Engineer: The target is a CopY family transcriptional regulator.

Target sequence: MRTGGGSSGLGDLESAVMQILWASPTPLSVREVHASLTERELAYTTVMTVLDRLAKKGLADRQREGRAWRYTARASREELTAQVLRTTLGGLAPADRTAALLHFLGESSPGERDELRAALDALERDSD

Starting minibinder: ESFDDAQIKAAGMSEEEGIKYLVNWLKENEPQDFEFENVSEDEIISDLAKYFRDNLPELRALL

Computed backbone of the complex, before any changes:
């Protein structure tokens, strides 16, 4: 019934809902997400269903606040992009992954490589 | 009555009666859902029923 994913693995409506969750500093109810999408003329149950699918996909977290369910984004835009990259690279044998990464990085400038090195260092510190 | 409150109340009923209760809640609170040309009433009820069934164990734990 609902559309499948595009290049990011998400349909157009799922992407729109994720953008709403990413923009919100607080967890949102189905009604609040629905209110943000009124120009699309969507049924309340359609929004409810999309949020449920995003939670089942692990892209949104659902939490109980008293008697209400509220949603937050679990995956950032960067995390989704990284997941697509991991899936693409995971389809390659290990030596082919290394070769593909070297090709990708070989097109970068020395300054860009220094920036990537700094980003990798930051990631390793967050992982600890 | 919010949708979340309605679900908790519906969880105290039989599954069939709970779904009927929530369909009535939707007709009272979001009547325009039944007026969109691209969404049939059967689809709305089916989506609502599936959502309720999926959440029913968690909802019943709140009773």
């Amino acid at each position: 019934m609902r559309t499948g994913g595009g290049s990011s693995g998400l349909g157009d409506l799922e992407s729109a809902v994720m953008q709403i969750l990413w923009a919100s500093p607080t967890p949102l109810s189905v009604r609040e997400v629905h209110a943000s999408l009124t120009e699309r003329e969507l049924a309340y149950t359609t929004v409810m269903t999309v949020l449920d699918r995003l939670a089942k996909k692990g892209l949104a977290d659902r939490q109980r606040e008293g008697r209400a369910w509220r949603y937050t984004a679990r995956a950032s835009r960067e995390e989704l992009t990284a997941q697509v990259l991991r899936t693409t690279l995971g389809g390659l044998a290990p030596a082919d992954r290394t070769a593909a990464l070297l090709h990708f990085l070989g097109e970068s400038s020395p300054g860009e490589r220094d920036e990537l090195r700094a980003a990798l260092d930051a990631l390793e510190r967050d992982s600890d | 009555e919010s949708f979340d409150d309605a679900q908790i109340k519906a969880a105290g009923m039989s599954e069939e009666e709970g779904i009927k209760y929530l369909v009535n809640w939707l007709k009272e609170n979001e009547p325009q859902d039944f007026e969109f040309e691209n969404v049939s009433e059967d689809e709305i009820i089916s989506d609502l029923a599936k959502y309720f069934r999926d959440n029913l164990p968690e909802l019943r734990a709140l009773l």

Analyst: All structures and binding effects here are computed predictions, not measurements.

Engineer: Give a verdict on Y51K: tighter, looser, or the same binding?

Analyst: Looser, by prediction. Y51, in the binder's fourth helix, lies against the target's M48 and D52 and hydrogen-bonds to its Y71. With lysine there, the binder cannot be placed reliably. A positive charge might seem a good match for D52, but losing the ring's broad surface probably matters more. The starting sequence remains the working design.

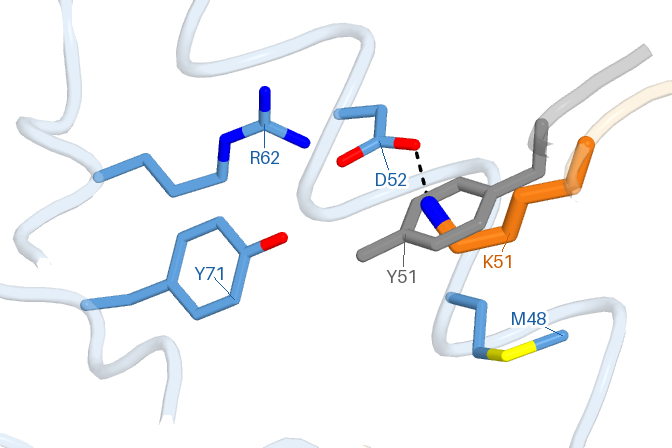
Y51K beside target residues M48, D52, R62 and Y71, with the old side chain gray, the new one orange and the target's residues blue. These views use one predicted model apiece and draw its polar contacts as dashes; a bond that most other predictions lack is treated as absent in the text.

Engineer: If we swap in Y51F, does the binder hold onto the target any differently?

Analyst: Yes, it is predicted to hold on better. Phenylalanine keeps the ring against the target's M48 and D52 while giving up the hydrogen bond to Y71, so the hydroxyl appears dispensable. Elsewhere, binder I44 meets target A43, and binder L48 leaves target M48. Y51F enters the working design.

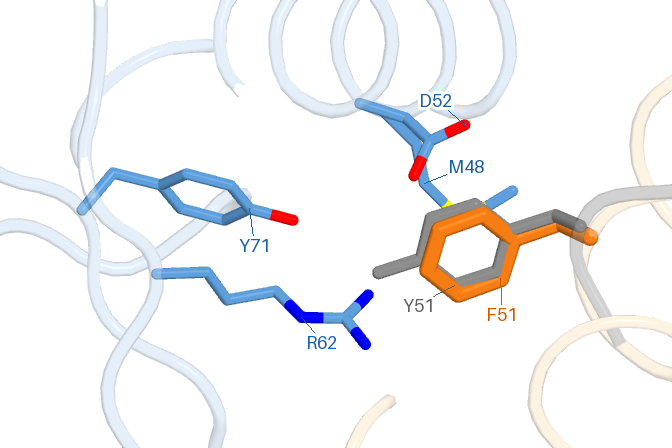
Y51F with target residues M48, D52, R62 and Y71.

Engineer: Consider F36W+D47V. Does it raise, lower, or preserve binding?

Analyst: It lowers predicted binding sharply. The binder's loop residue F36 rests on target E41 and L42, while its D47, in helix 4, only grazes target T45, M48 and T49. The variant has no dependable bound arrangement. A bulkier ring or a beta-branched residue in the helix could each be harmful, and their effects cannot be separated here. Neither is kept.

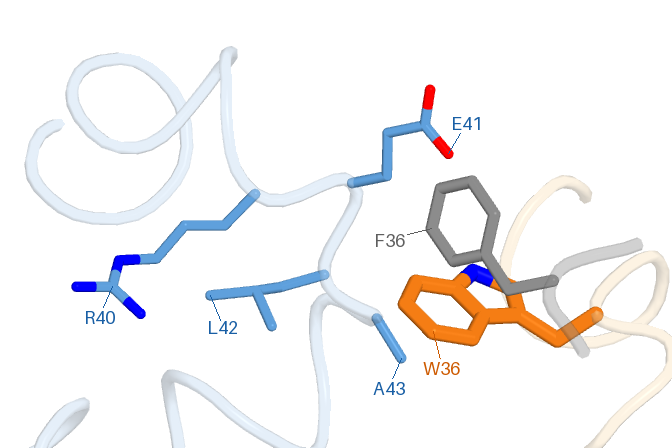
F36W with target residues R40, E41, L42 and A43.

Engineer: What's D47I likely to do to binding?

Analyst: Likely diminish it, according to the prediction. Isoleucine settles against target T45, which aspartate only brushed. The binder's D4 and D33 also gain contacts with target W69 and Y44, while its I44 loses target A43. These contacts don't explain the decline, and D47 stays.

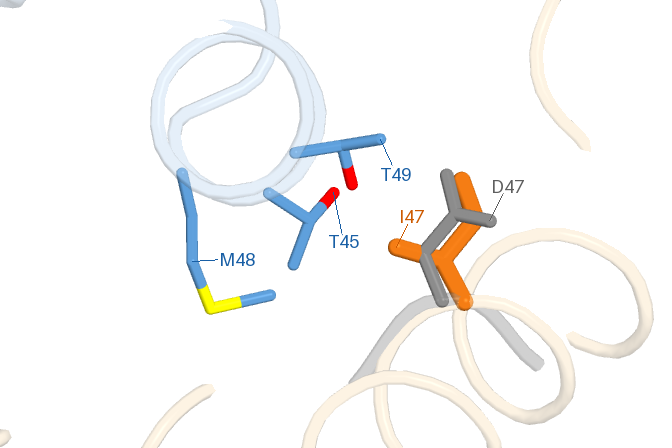
D47I with target residues T45, M48 and T49.

Engineer: Is binding gained or reduced with F36K?

Analyst: Neither; predicted binding is about the same. Lysine lies along the target's E41 and L42, as phenylalanine did, and adds a hydrogen bond to the L42 backbone. Its methylene chain may stand in for the ring. New contacts elsewhere, with target T45 and W69, bring no clear benefit, and the working design is unchanged.

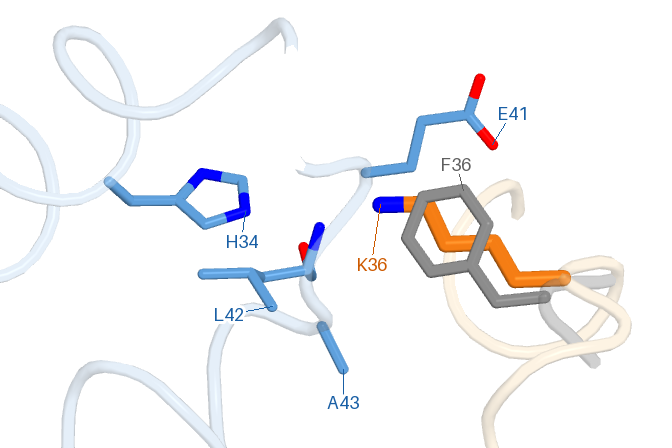
F36K with target residues H34, E41, L42 and A43.

Engineer: What's the verdict on V39A: tighter, looser, or the same?

Analyst: Looser, as modelled. The binder's loop residue V39 lightly touches target A43, whereas alanine just reaches target T46. Other binder residues pick up contacts with target Y44, T45 and T49, but these don't compensate. The smaller side chain may support the loop's shape less well, so the substitution is dropped.

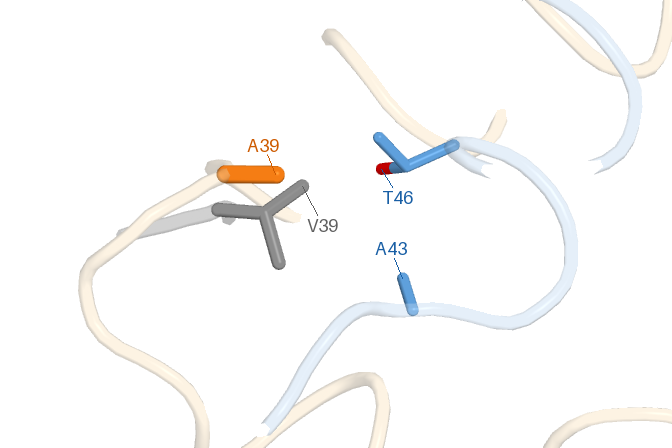
V39A with target residues A43 and T46.

Engineer: With L62R swapped in, does the binder hold on any differently?

Analyst: Yes, it is predicted to lose much of its hold. L62, near the end of the binder's fourth helix, leans on target R64, and the arginine variant yields no trustworthy complex. Leucine can lie along an arginine's hydrocarbon stem, whereas a second positive charge would plausibly be repelled. L62 stays.

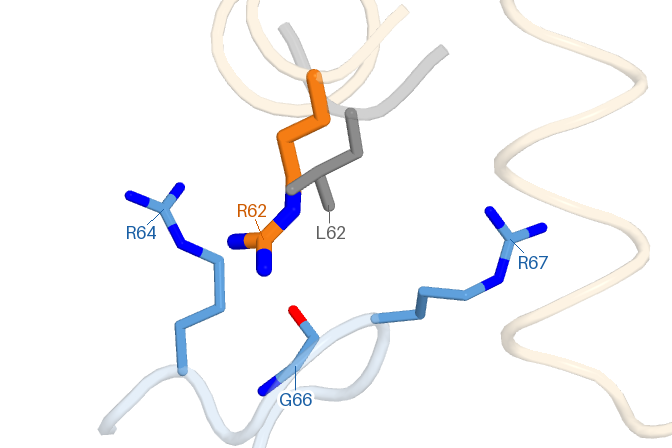
L62R, overlaid on the earlier design's pose, with target residues R64, G66 and R67.

Engineer: Consider E30D+E58D. Is binding raised, lowered, or preserved?

Analyst: Greatly lowered, in the prediction. The binder's loop residue E30 forms a salt bridge with target R31 and rests on Y44. In helix 4, its E58 likewise pairs with target R62 and rests on W69. With both shortened, the binder's placement becomes uncertain. Aspartate keeps the charge but has one methylene fewer, so reach probably matters at one or both sites. Both glutamates remain.

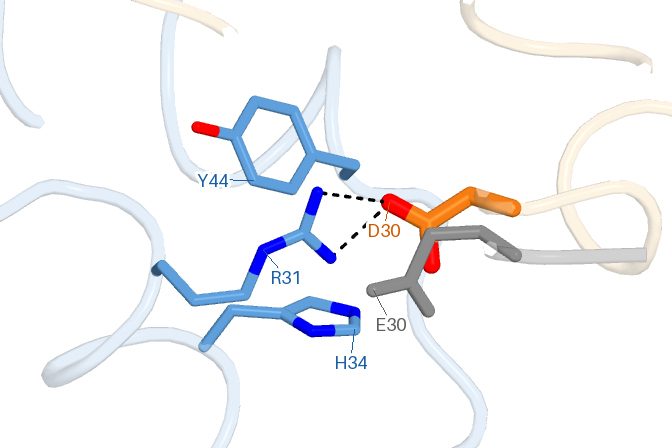
E30D with target residues R31, H34 and Y44.

Engineer: What is F51L likely to do?

Analyst: It is expected to diminish binding. Leucine still touches the target's M48 and D52, and the binder gains contacts with target W69 and Y44. Being hydrophobic is apparently not the whole requirement: a flat ring may fit this surface better than a branched chain. The working design keeps F51.

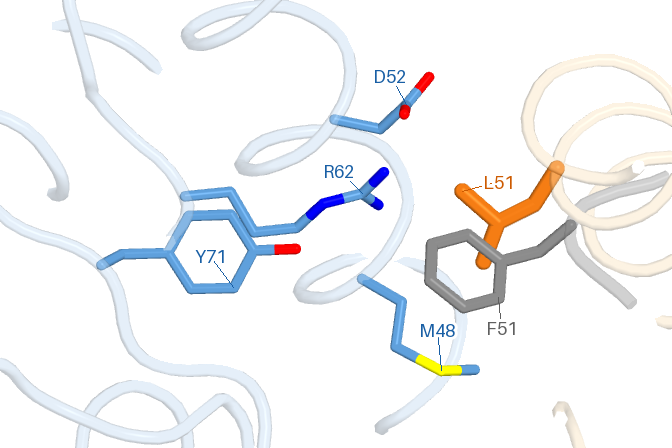
F51L with target residues M48, D52, R62 and Y71.

Engineer: Is binding gained or reduced with N55L?

Analyst: Reduced, as computed. N55, in the binder's fourth helix, hydrogen-bonds to target R62, while leucine can only rest against it. Contacts also shift around target A43, Y44, T45 and W69, but the simplest reading is that R62 favors a polar partner here. Leucine is not carried forward.

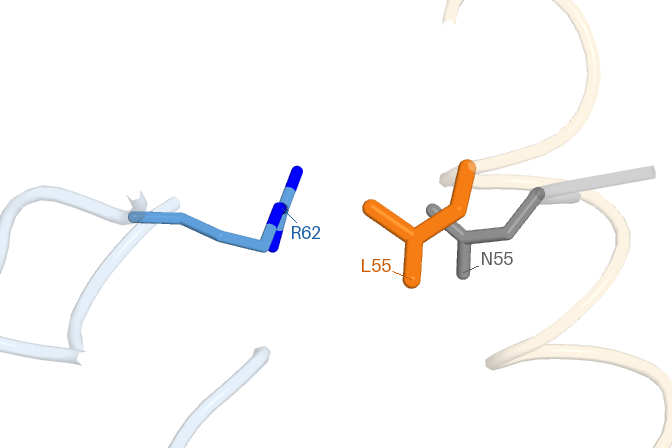
N55L with target residue R62.

Engineer: Give a verdict on F36K+V39P: tighter, looser, or the same?

Analyst: Much tighter, by prediction. At binder position 36, packing against target E41 and L42 gives way to a hydrogen bond with the E41 backbone. Proline sits against target A43, which valine only skimmed. Binder I44 leaves A43, and binder N55 reaches target W69.

Since F36K alone changed little, the gain probably involves proline, which may stiffen the loop in a useful shape. No variant has V39P alone, however, so it may depend on the lysine. Both join the working design.

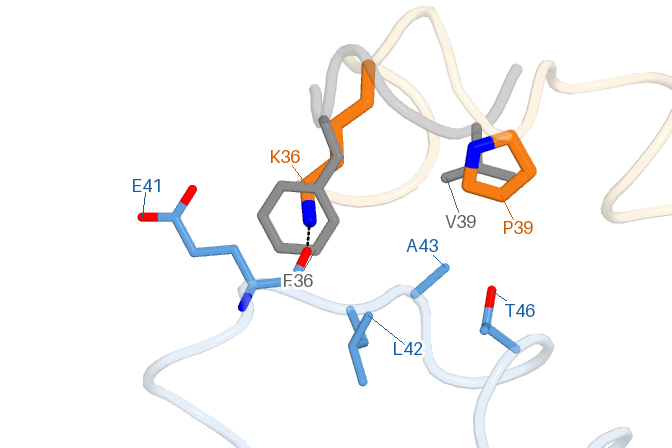
F36K+V39P with target residues E41, L42, A43 and T46.

Engineer: If we swap in N55H, does the hold change?

Analyst: Yes, the modelled hold improves. Asparagine hydrogen-bonds to target R62 and touches W69. Histidine gives up that touch but keeps the bond, lies against R62 and adds a hydrogen bond to target D52. Its ring can both donate and accept, which may suit a site between an acid and a base. The binder's D4, I8 and L62 also close in on target W69. N55H is carried forward.

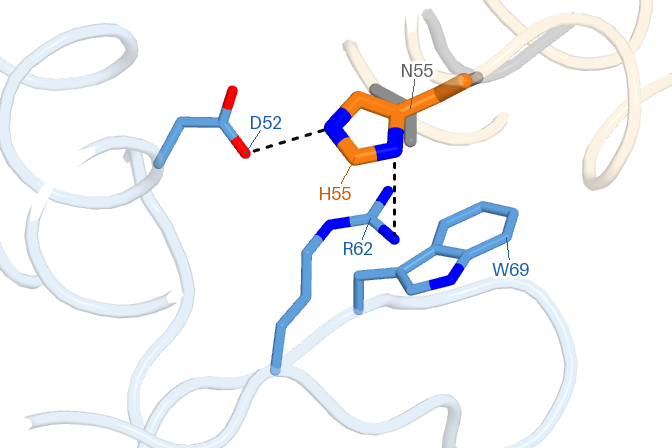
N55H with target residues D52, R62 and W69.

Engineer: Consider F51K. Does it raise, lower, or preserve binding?

Analyst: It lowers computed binding substantially. Lysine retains phenylalanine's contact with target M48 but loses the one with D52, and forms no salt bridge to it. Binder H55 also loses its hydrogen bond to target R62. As with Y51K, a nearby opposite charge seems a poor exchange for the ring, so F51 stays.

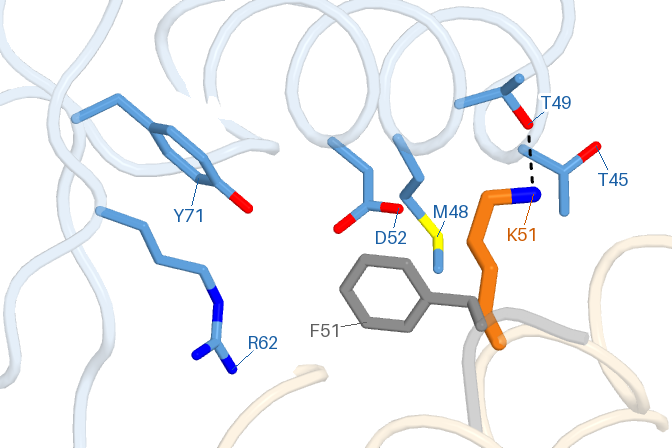
F51K with target residues T45, M48, T49, D52, R62 and Y71.

Engineer: What's L48F likely to do to binding?

Analyst: It is predicted to diminish it greatly. L48, in the binder's fourth helix, contacts target M48 in the working design, while phenylalanine meets target T45 instead, as does binder I44. Meanwhile W25 and L26, in the binder's second helix, both lose target Y44. The larger ring may disturb how these helices sit together on the target. L48 is retained.

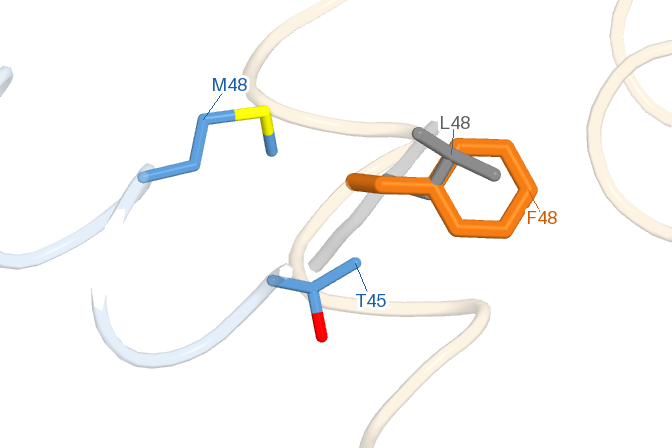
L48F with target residues T45 and M48.

Engineer: Is binding gained or reduced with H55W+L59V?

Analyst: Reduced, and by a wide predicted margin. Tryptophan keeps histidine's hydrogen bond to target D52 and still lies against R62, but no longer bonds to it, perhaps because its ring nitrogen can only donate. Further along helix 4, valine touches target W69 as leucine did, though binder E58 loses its packing there. Either substitution could be responsible, and neither is kept.

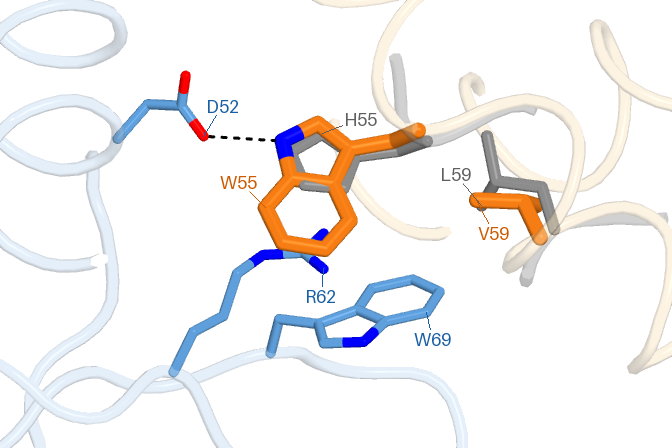
H55W+L59V with target residues D52, R62 and W69.

Engineer: Your verdict on D4Y: tighter, looser, or the same?

Analyst: Looser, as modelled. D4, in the binder's first helix, touches target A68 and W69 and hydrogen-bonds to the W69 backbone. Tyrosine also spreads onto target R64 and R67, but forfeits that bond. The binder's S2 and Q7 gain contacts, while its I8 loses target R67 and W69 and its L62 loses W69. The ring seems to displace better interactions than it supplies, so D4 stays.

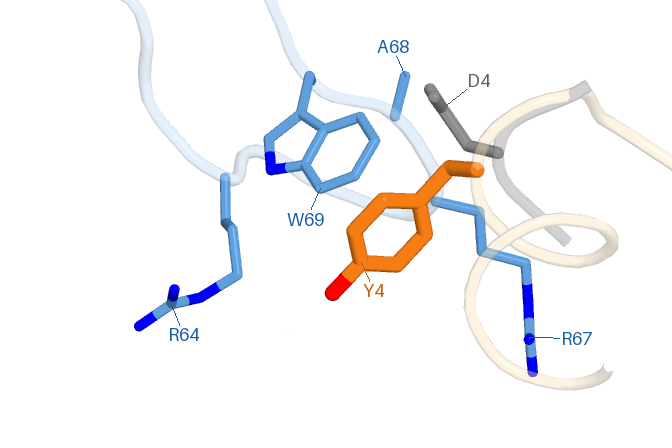
D4Y with target residues R64, R67, A68 and W69.

Engineer: Which design is best overall?

Analyst: The one carrying F36K+V39P+Y51F+N55H. It is predicted to bind far better than the start, and its interface is modelled with confidence.

Final sequence: ESFDDAQIKAAGMSEEEGIKYLVNWLKENEPQDFEKENPSEDEIISDLAKFFRDHLPELRALL

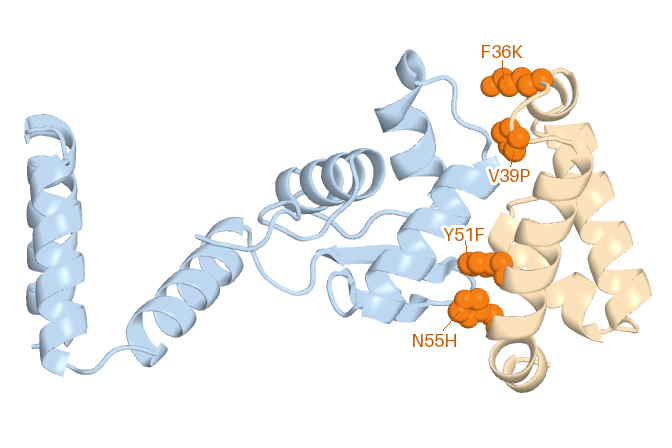
The whole final complex, with the target pale blue, the binder pale orange and the side chains that differ from the start as orange spheres.

Engineer: What does this target want from a binder?

Analyst: The predictions favor a fourth helix with phenylalanine at 51 against target M48 and D52, leucine at 48, and a compact hydrogen-bonding ring, histidine, at 55 between target D52 and R62. Binder leucines 59 and 62 cover target W69, with a small hydrogen-bond acceptor at position 4 meeting its backbone. Glutamates at 30 and 58 reach target R31 and R62, and lysine 36 together with proline 39 suits the target loop from E41 to A43.

They disfavor lysine or leucine at binder position 51, arginine at 62, aromatic bulk at 4 or 48, leucine at 55, isoleucine at 47, alanine at 39, and shortening both glutamates together. Several variants add contacts yet lose predicted binding, so a new contact is best judged alongside what it displaces.